# Substitutions in a minibinder against a Flavobacteriales SRPBCC domain protein

The starting design is a 69-residue minibinder that lays two helices against an SRPBCC domain-containing protein from Flavobacteriales.

Target sequence: MIGNPLIIEKQYNCTIEVLWNAISNPNAMKEWYFDVKGFELEVGNQFEFYAGEYLHECRIEDVFLYHKLVYTWTYPIYEGESEVTFLINPDKEFENYSQLKLIHDGIASFPQDDANFSRNSFEAGWEELLEISLREYVE

Starting design: DDEEEEERAFERYREVLRVLRKKIKRYRRRLARSDDDDDRERLEAVLEVLFAERSYYLGLLFTGFRSNQ

The two are predicted to dock like this:
Amino acid sequence: MIGNPLIIEKQYNCTIEVLWNAISNPNAMKEWYFDVKGFELEVGNQFEFYAGEYLHECRIEDVFLYHKLVYTWTYPIYEGESEVTFLINPDKEFENYSQLKLIHDGIASFPQDDANFSRNSFEAGWEELLEISLREYVE
Amino acid sequence: DDEEEEERAFERYREVLRVLRKKIKRYRRRLARSDDDDDRERLEAVLEVLFAERSYYLGLLFTGFRSNQ
């Protein structure tokens, strides 16, 4: 049983092209996100990164240039599989702003036996990345 | 109770991340102004350590690991 996806929406004072580069370019990701290894912007590409001691393995599932990036988010030493979606759109109200929607589906599939992998933890992590790190990088 | 401990931990991690963000900003500015190869190499090495520390605390936020942290 998969729980409700985690959804976070932000707007940034930057162009769609700047925002897209931030989420799809591994050199940019090293500055605000994680140091991803093996990332190539192509459906089927597998890449990985460490957050602390924990290895994440990811596979790109969908790409729509300047609009959509989808990849899986898994831990090789744990059961479960989740999926991360980034959606980028121009801001409808403010001309020089762009919208980002983060959807992280399947968090409940990870081991929940001892309060690890909680939805609250993932929300805290994404808020730090999106509201602080990414904002600083693109604005 | 357990949620209260989790929130206190998150606040500690966010505080460390705030300090790291300021340090990273400072070192990036120094690197941008440096035109000496040895100095640039040293600054890049410091930044790599700071990025690794940031990665560690982001990992703690994302996963909430209690027993192995």

The binder's first helix runs along the target helix bearing Ala124, Glu128 and Glu136. Its second helix sets Leu58, Leu61 and Phe62 against a largely hydrophobic surface, and the loop that follows lies beside target Tyr54 and Asn116. All structures and effects described here are predictions from a model, untested by experiment.

## F62E

The first mutant puts glutamate in place of binder Phe62, which nestles among target Phe34, Trp73, Phe122, Gly125, Trp126 and Leu129. Predicted affinity decreases sharply, and the model cannot place the binder reliably. The likely cause is the cost of burying a carboxylate in an aromatic pocket. The starting design remains the running best.

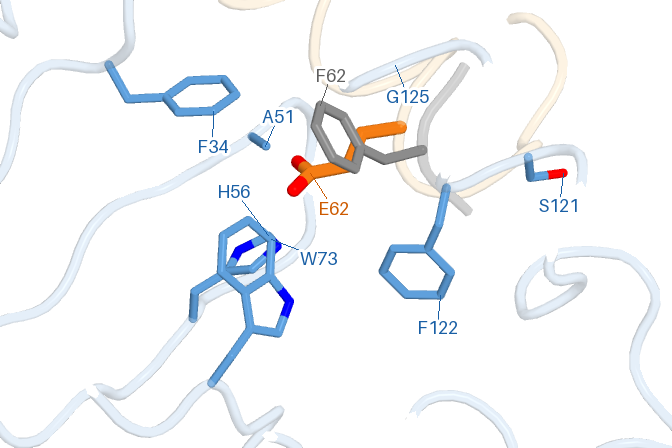
F62E, with the old side chain in gray, the new one in orange, and target residues including Phe34, Trp73 and Phe122 in blue. These views use one predicted model apiece and draw its polar contacts as dashes; some don't hold up in repeat predictions, and the text doesn't count them.

## S55A + F65E

Binder Ser55 hydrogen-bonds to the backbone of target Tyr50 and Gly52, while binder Phe65 rests against target Tyr54 and Asn116. With alanine and glutamate in their places, the mutant is predicted to bind more tightly and becomes the running best.

Ala55 now meets target Phe34, Glu65 only grazes the old partners of Phe65, and binder Arg54 shifts its hydrogen bonds to the backbone of target Trp32 and Tyr33. A methyl group may suit the edge of the hydrophobic patch better than a hydroxyl, although neither substitution is tested alone.

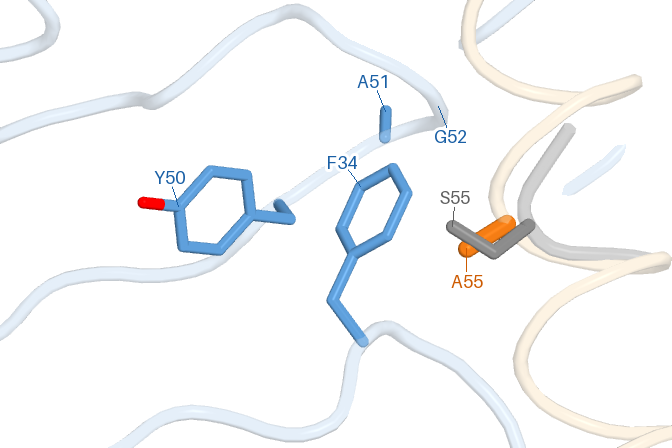
S55A beside target Phe34, Tyr50, Ala51 and Gly52.

## E65H

Histidine next replaces binder Glu65, which brushes target Tyr54 and Asn116. Predicted affinity is essentially unchanged, so the running best keeps glutamate. His65 makes only glancing contact with target Ala115 and Asn116, suggesting that neither side chain contributes much from this loop position.

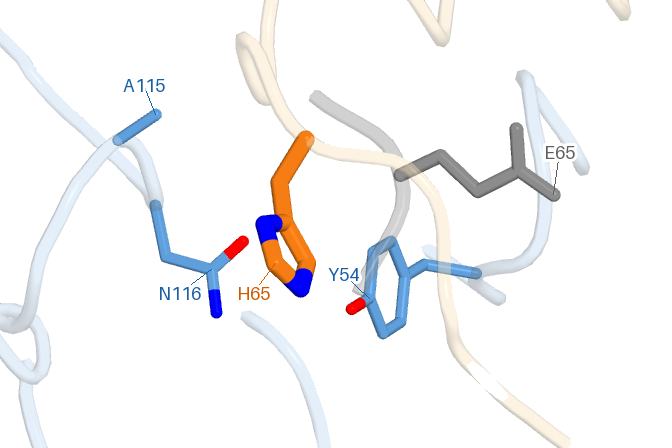
E65H near target Tyr54, Ala115 and Asn116.

## R66E

This substitution reverses the charge of binder Arg66, a loop residue that just reaches target Tyr54. By the model, the mutant is about as likely to bind as the running best, and it is not retained. Glu66 finds no lasting partner, but there is probably little here to lose.

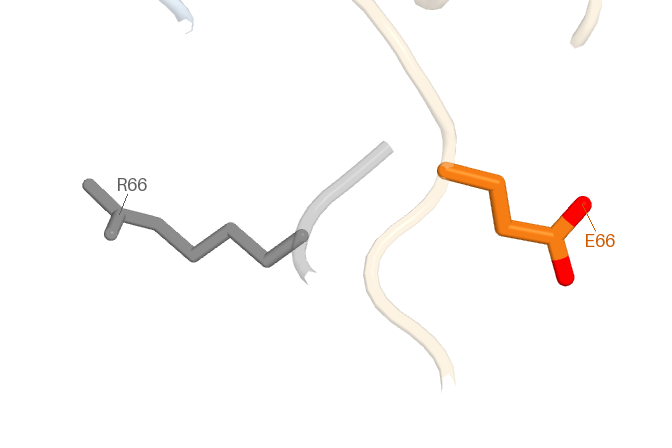
R66E, with the earlier binder laid onto the new pose and no target residue close enough to draw.

## R54T + F62Q

Binder Arg54 lies against target Trp32 and hydrogen-bonds to Ser133 and the backbone of Trp32 and Tyr33. It becomes threonine, while binder Phe62, in the aromatic pocket, becomes glutamine. The pair is expected to hurt severely and is discarded.

No dependable binding pose emerges. Threonine is probably too short to reach arginine's partners, and glutamine, though neutral, brings a polar group into a nonpolar site. Their shares of the loss cannot be separated.

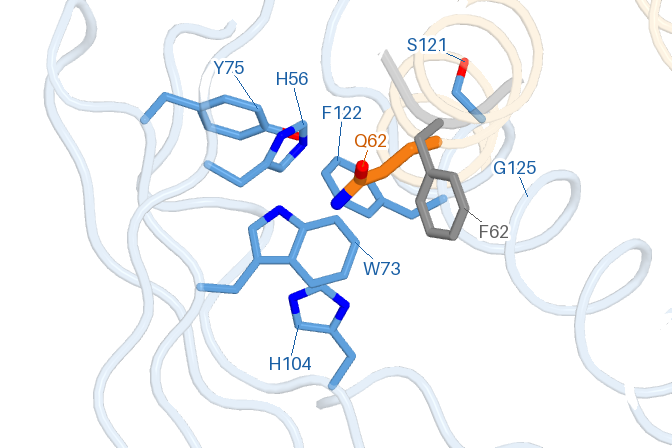
F62Q laid onto the earlier design's pose, among target residues including Trp73, Tyr75 and Phe122.

## E6Q + T63S

Both substitutions are conservative. Binder Glu6 skims target Ser118, Asn120 and Ser121, while binder Thr63 contacts target Tyr75 and Phe117 and shares a backbone hydrogen bond with the latter. Predicted affinity increases, and both changes enter the running best.

Gln6 only lightly touches target Ser121. Ser63 keeps the interactions with target Phe117 but exchanges Tyr75 for Tyr54. Removing a charge near an acidic target, or a methyl group beside its aromatic rings, could ease the fit, but the contacts offer no clear explanation.

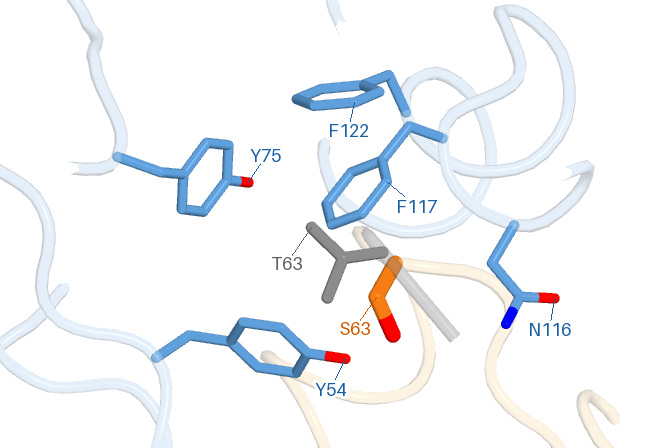
T63S with target Tyr54, Tyr75, Asn116, Phe117 and Phe122.

## E48Y + F62I

Binder Glu48 forms a salt bridge with target Lys30 and sits near the like-charged Asp35. Here it becomes tyrosine, and isoleucine replaces the binder's pocket residue Phe62. The mutant is predicted to bind far more weakly, leaving the running best as it is.

Tyr48 leans on target Lys30 and hydrogen-bonds to Asp35. Ile62 stays in the pocket but no longer reaches target Phe34 or Leu129. Hydrophobicity without the ring's size and shape may be insufficient, although the lost salt bridge could also contribute.

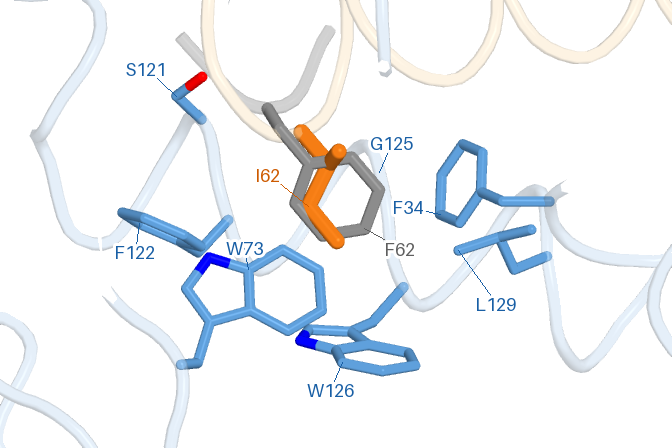
F62I among target residues including Phe34, Trp73, Trp126 and Leu129.

## R14M + L61R

Methionine replaces binder Arg14, which has marginal contact with target Ala124 and Glu128, and arginine replaces binder Leu61, which covers target Ala124, Gly125 and Glu128. By the model, this mutant is much less likely to bind, and it is dropped.

Its position on the target is uncertain. The small alanine and glycine let the helices approach closely, plausibly leaving no room for a long, charged side chain despite the nearby glutamate. An effect of R14M cannot be excluded.

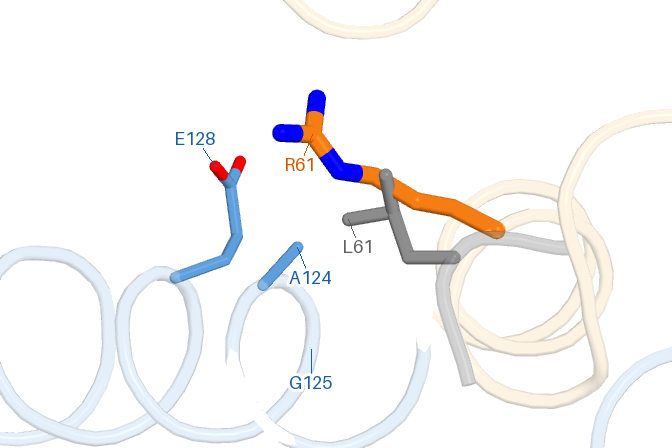
L61R opposite target Ala124, Gly125 and Glu128.

## R28E + R54H

Two binder arginines change together: Arg28, which pairs with target Glu31, and Arg54, which engages target Trp32, Tyr33 and Ser133. A large decrease in predicted affinity follows, and neither substitution is kept.

Glu28 now faces a like charge in target Glu31, and His54 retains only a faint contact with target Ser133. Repulsion and lost hydrogen bonds are both plausible causes.

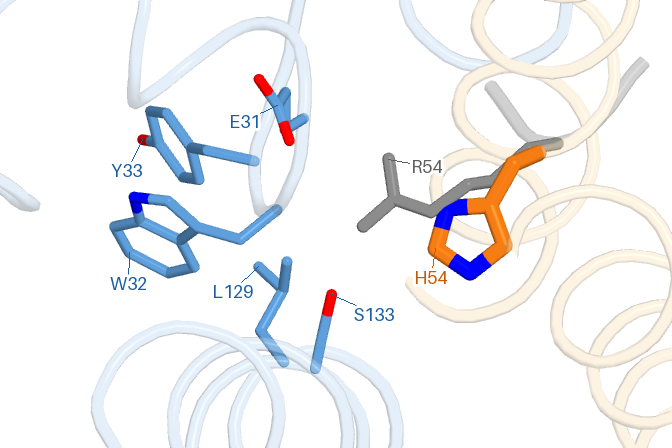
R54H near target residues including Trp32, Tyr33 and Ser133.

## L58I

Binder Leu58, seated against target Phe34, Glu128 and Leu129, is exchanged for its isomer isoleucine. The substitution is expected to help, and it joins the running best.

Ile58 touches the same residues, but contacts shift elsewhere. Binder Arg21 moves its salt bridge from target Glu128 to Glu136, binder Gln6 reaches the backbone of target Ala115, and binder Arg28 trades its salt bridge with target Glu31 for a hydrogen bond to that residue's backbone. Branching closer to the main chain may subtly reseat the helices.

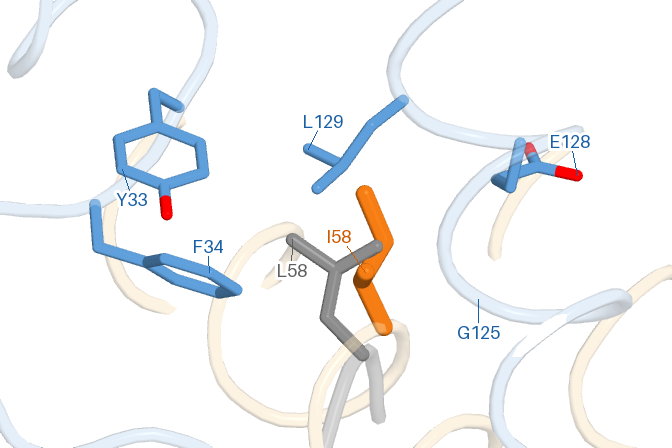
L58I against target residues including Phe34, Glu128 and Leu129.

## R28E + E48V

In the running best, binder Arg28 bonds to the backbone of target Glu31, and binder Glu48 pairs with target Lys30. Changing them to glutamate and valine gives a mutant predicted to bind much more weakly, which is set aside.

Neither new residue holds a stable contact, and binder Arg54 loses its contacts with target Trp32 and Ser133. An acid at position 28 is probably unwelcome near target Glu31 and Glu136, but this mutant alone cannot assign the loss.

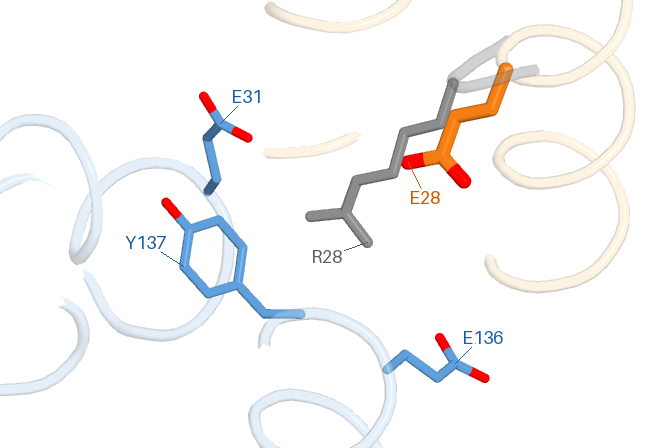
R28E near target Glu31, Glu136 and Tyr137.

## E48V + E65D

Valine again replaces binder Glu48, the partner of target Lys30, while aspartate replaces binder Glu65, loosely adjacent to target Tyr54 and Asn116. Predicted affinity holds roughly steady, and the running best stands.

Val48 makes no persistent contact, and Asp65 hydrogen-bonds to target Asn116. Unless that bond compensates, the Lys30 salt bridge appears dispensable, which points to R28E as the likelier liability in the preceding mutant.

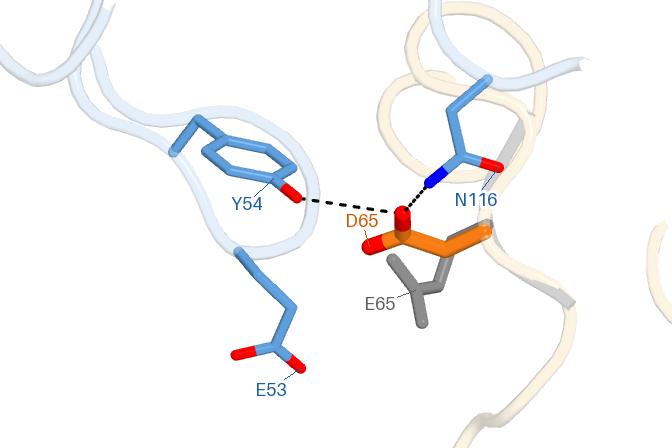
E65D beside target Glu53, Tyr54 and Asn116.

## S63H + R66T

Binder Ser63 sits against target Tyr54 and Phe117, and binder Arg66 now forms a salt bridge with target Asp114. Substituting histidine and threonine is expected to hurt, so neither is carried forward.

His63 nevertheless gains contacts, including hydrogen bonds to target His56, Tyr75 and Asn116, and Thr66 bonds to target Glu53. However, the salt bridge disappears, as do interactions of binder Tyr56 and Leu60 with target Gly52. The larger histidine may displace its neighbors, though its effect is not isolated.

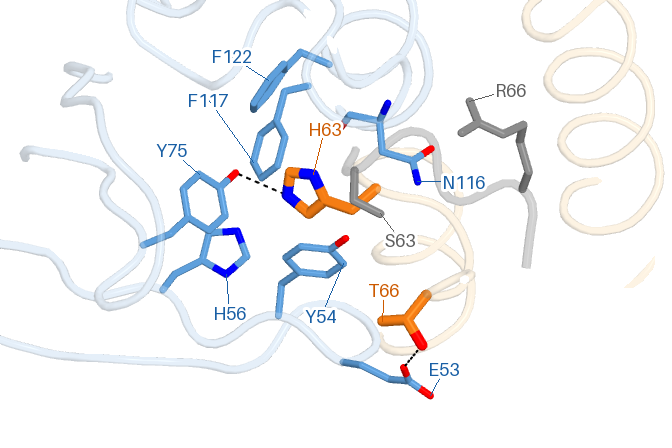
S63H + R66T with target residues including Glu53, His56, Tyr75 and Phe117.

## R54E

Binder Arg54, which touches target Trp32 and hydrogen-bonds to Ser133 and the Glu31 backbone, is changed on its own to glutamate. The mutant is less likely to bind, by the model, and arginine stays.

Glu54 preserves only the bond to target Ser133, and binder Arg21 and Lys25 lose contacts with target Glu136. Arginine probably suits this site because it is long and can donate hydrogen bonds to backbone carbonyls, which a carboxylate cannot do.

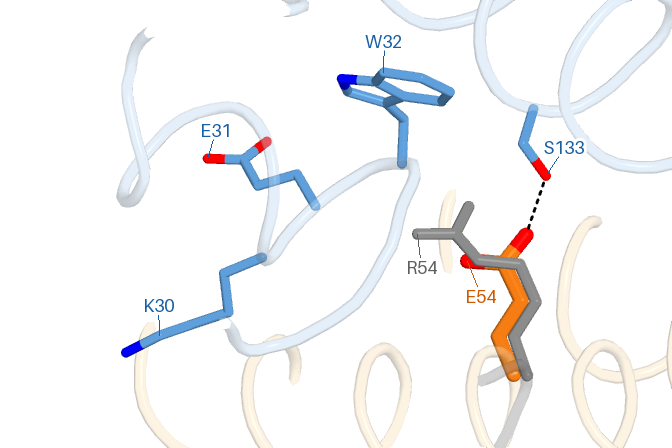
R54E beside target Lys30, Glu31, Trp32 and Ser133.

## L17Y + E48R

Tyrosine replaces binder Leu17, which rests on target Glu128, and arginine replaces binder Glu48, which pairs with target Lys30. Predicted affinity decreases steeply, and the mutant is not adopted.

The model settles on no convincing arrangement. Tyrosine may crowd the target helix, and arginine may repel Lys30, a harsher change than simply removing the salt bridge.

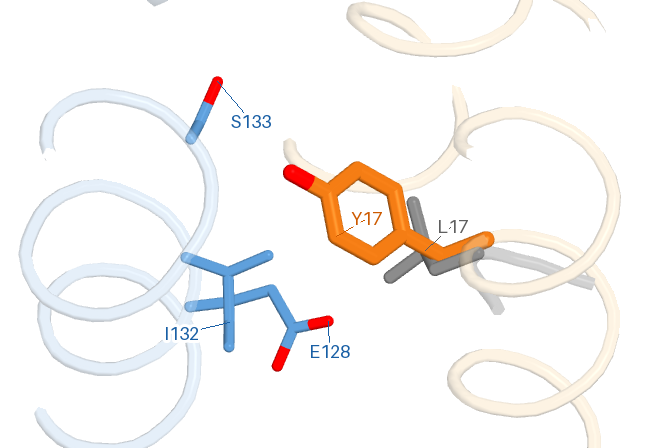
L17Y near target Glu128, Ile132 and Ser133.

## D2E

Binder Asp2, in slight contact with target Ala115, is lengthened to glutamate. The substitution is expected neither to help nor to hurt appreciably, and aspartate is retained. Glu2 touches target Asp114, where like charges may offset any benefit of the added contact.

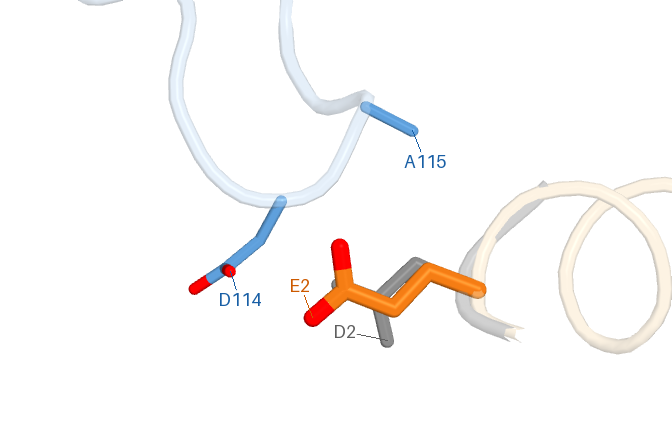
D2E near target Asp114 and Ala115.

## E6Q + S55A + L58I + T63S + F65E

The best design overall carries these five substitutions. It is predicted to bind far more tightly than the starting design, and its interface is modelled with confidence.

Final design: DDEEEQERAFERYREVLRVLRKKIKRYRRRLARSDDDDDRERLEAVLEVLFAERAYYIGLLFSGERSNQ

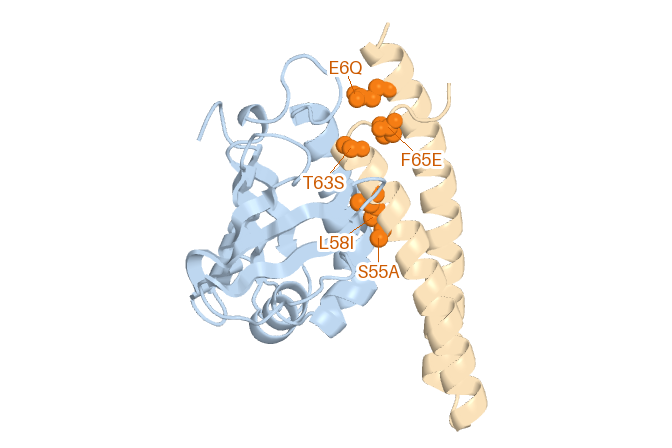
The final complex, with the target in pale blue, the binder in pale orange and side chains that differ from the start as orange spheres.

The predictions favor a hydrophobic core on the binder's second helix. Phe62 fills the target's aromatic pocket, Leu61 covers target Ala124 and Gly125, and isoleucine is preferred to leucine at binder position 58. Small residues, Ala55 and Ser63, appear to suit the margins of this core, although each arrives with a second substitution.

Around the core, the model favors arginine at binder position 54, within reach of the target backbone near Glu31 and Trp32. The first helix presents basic residues, Arg21, Lys25 and Arg28, toward target Glu136 and Glu31. Binder positions 2, 65 and 66 tolerate the single substitutions tried, and position 48 seems able to lose its charge.

The predictions argue most directly against glutamate at binder positions 62 and 54. Paired substitutions also caution against a nonaromatic residue at 62, a shorter one at 54, an acid at 28, arginine at 48 or 61, and added bulk at 17 or 63.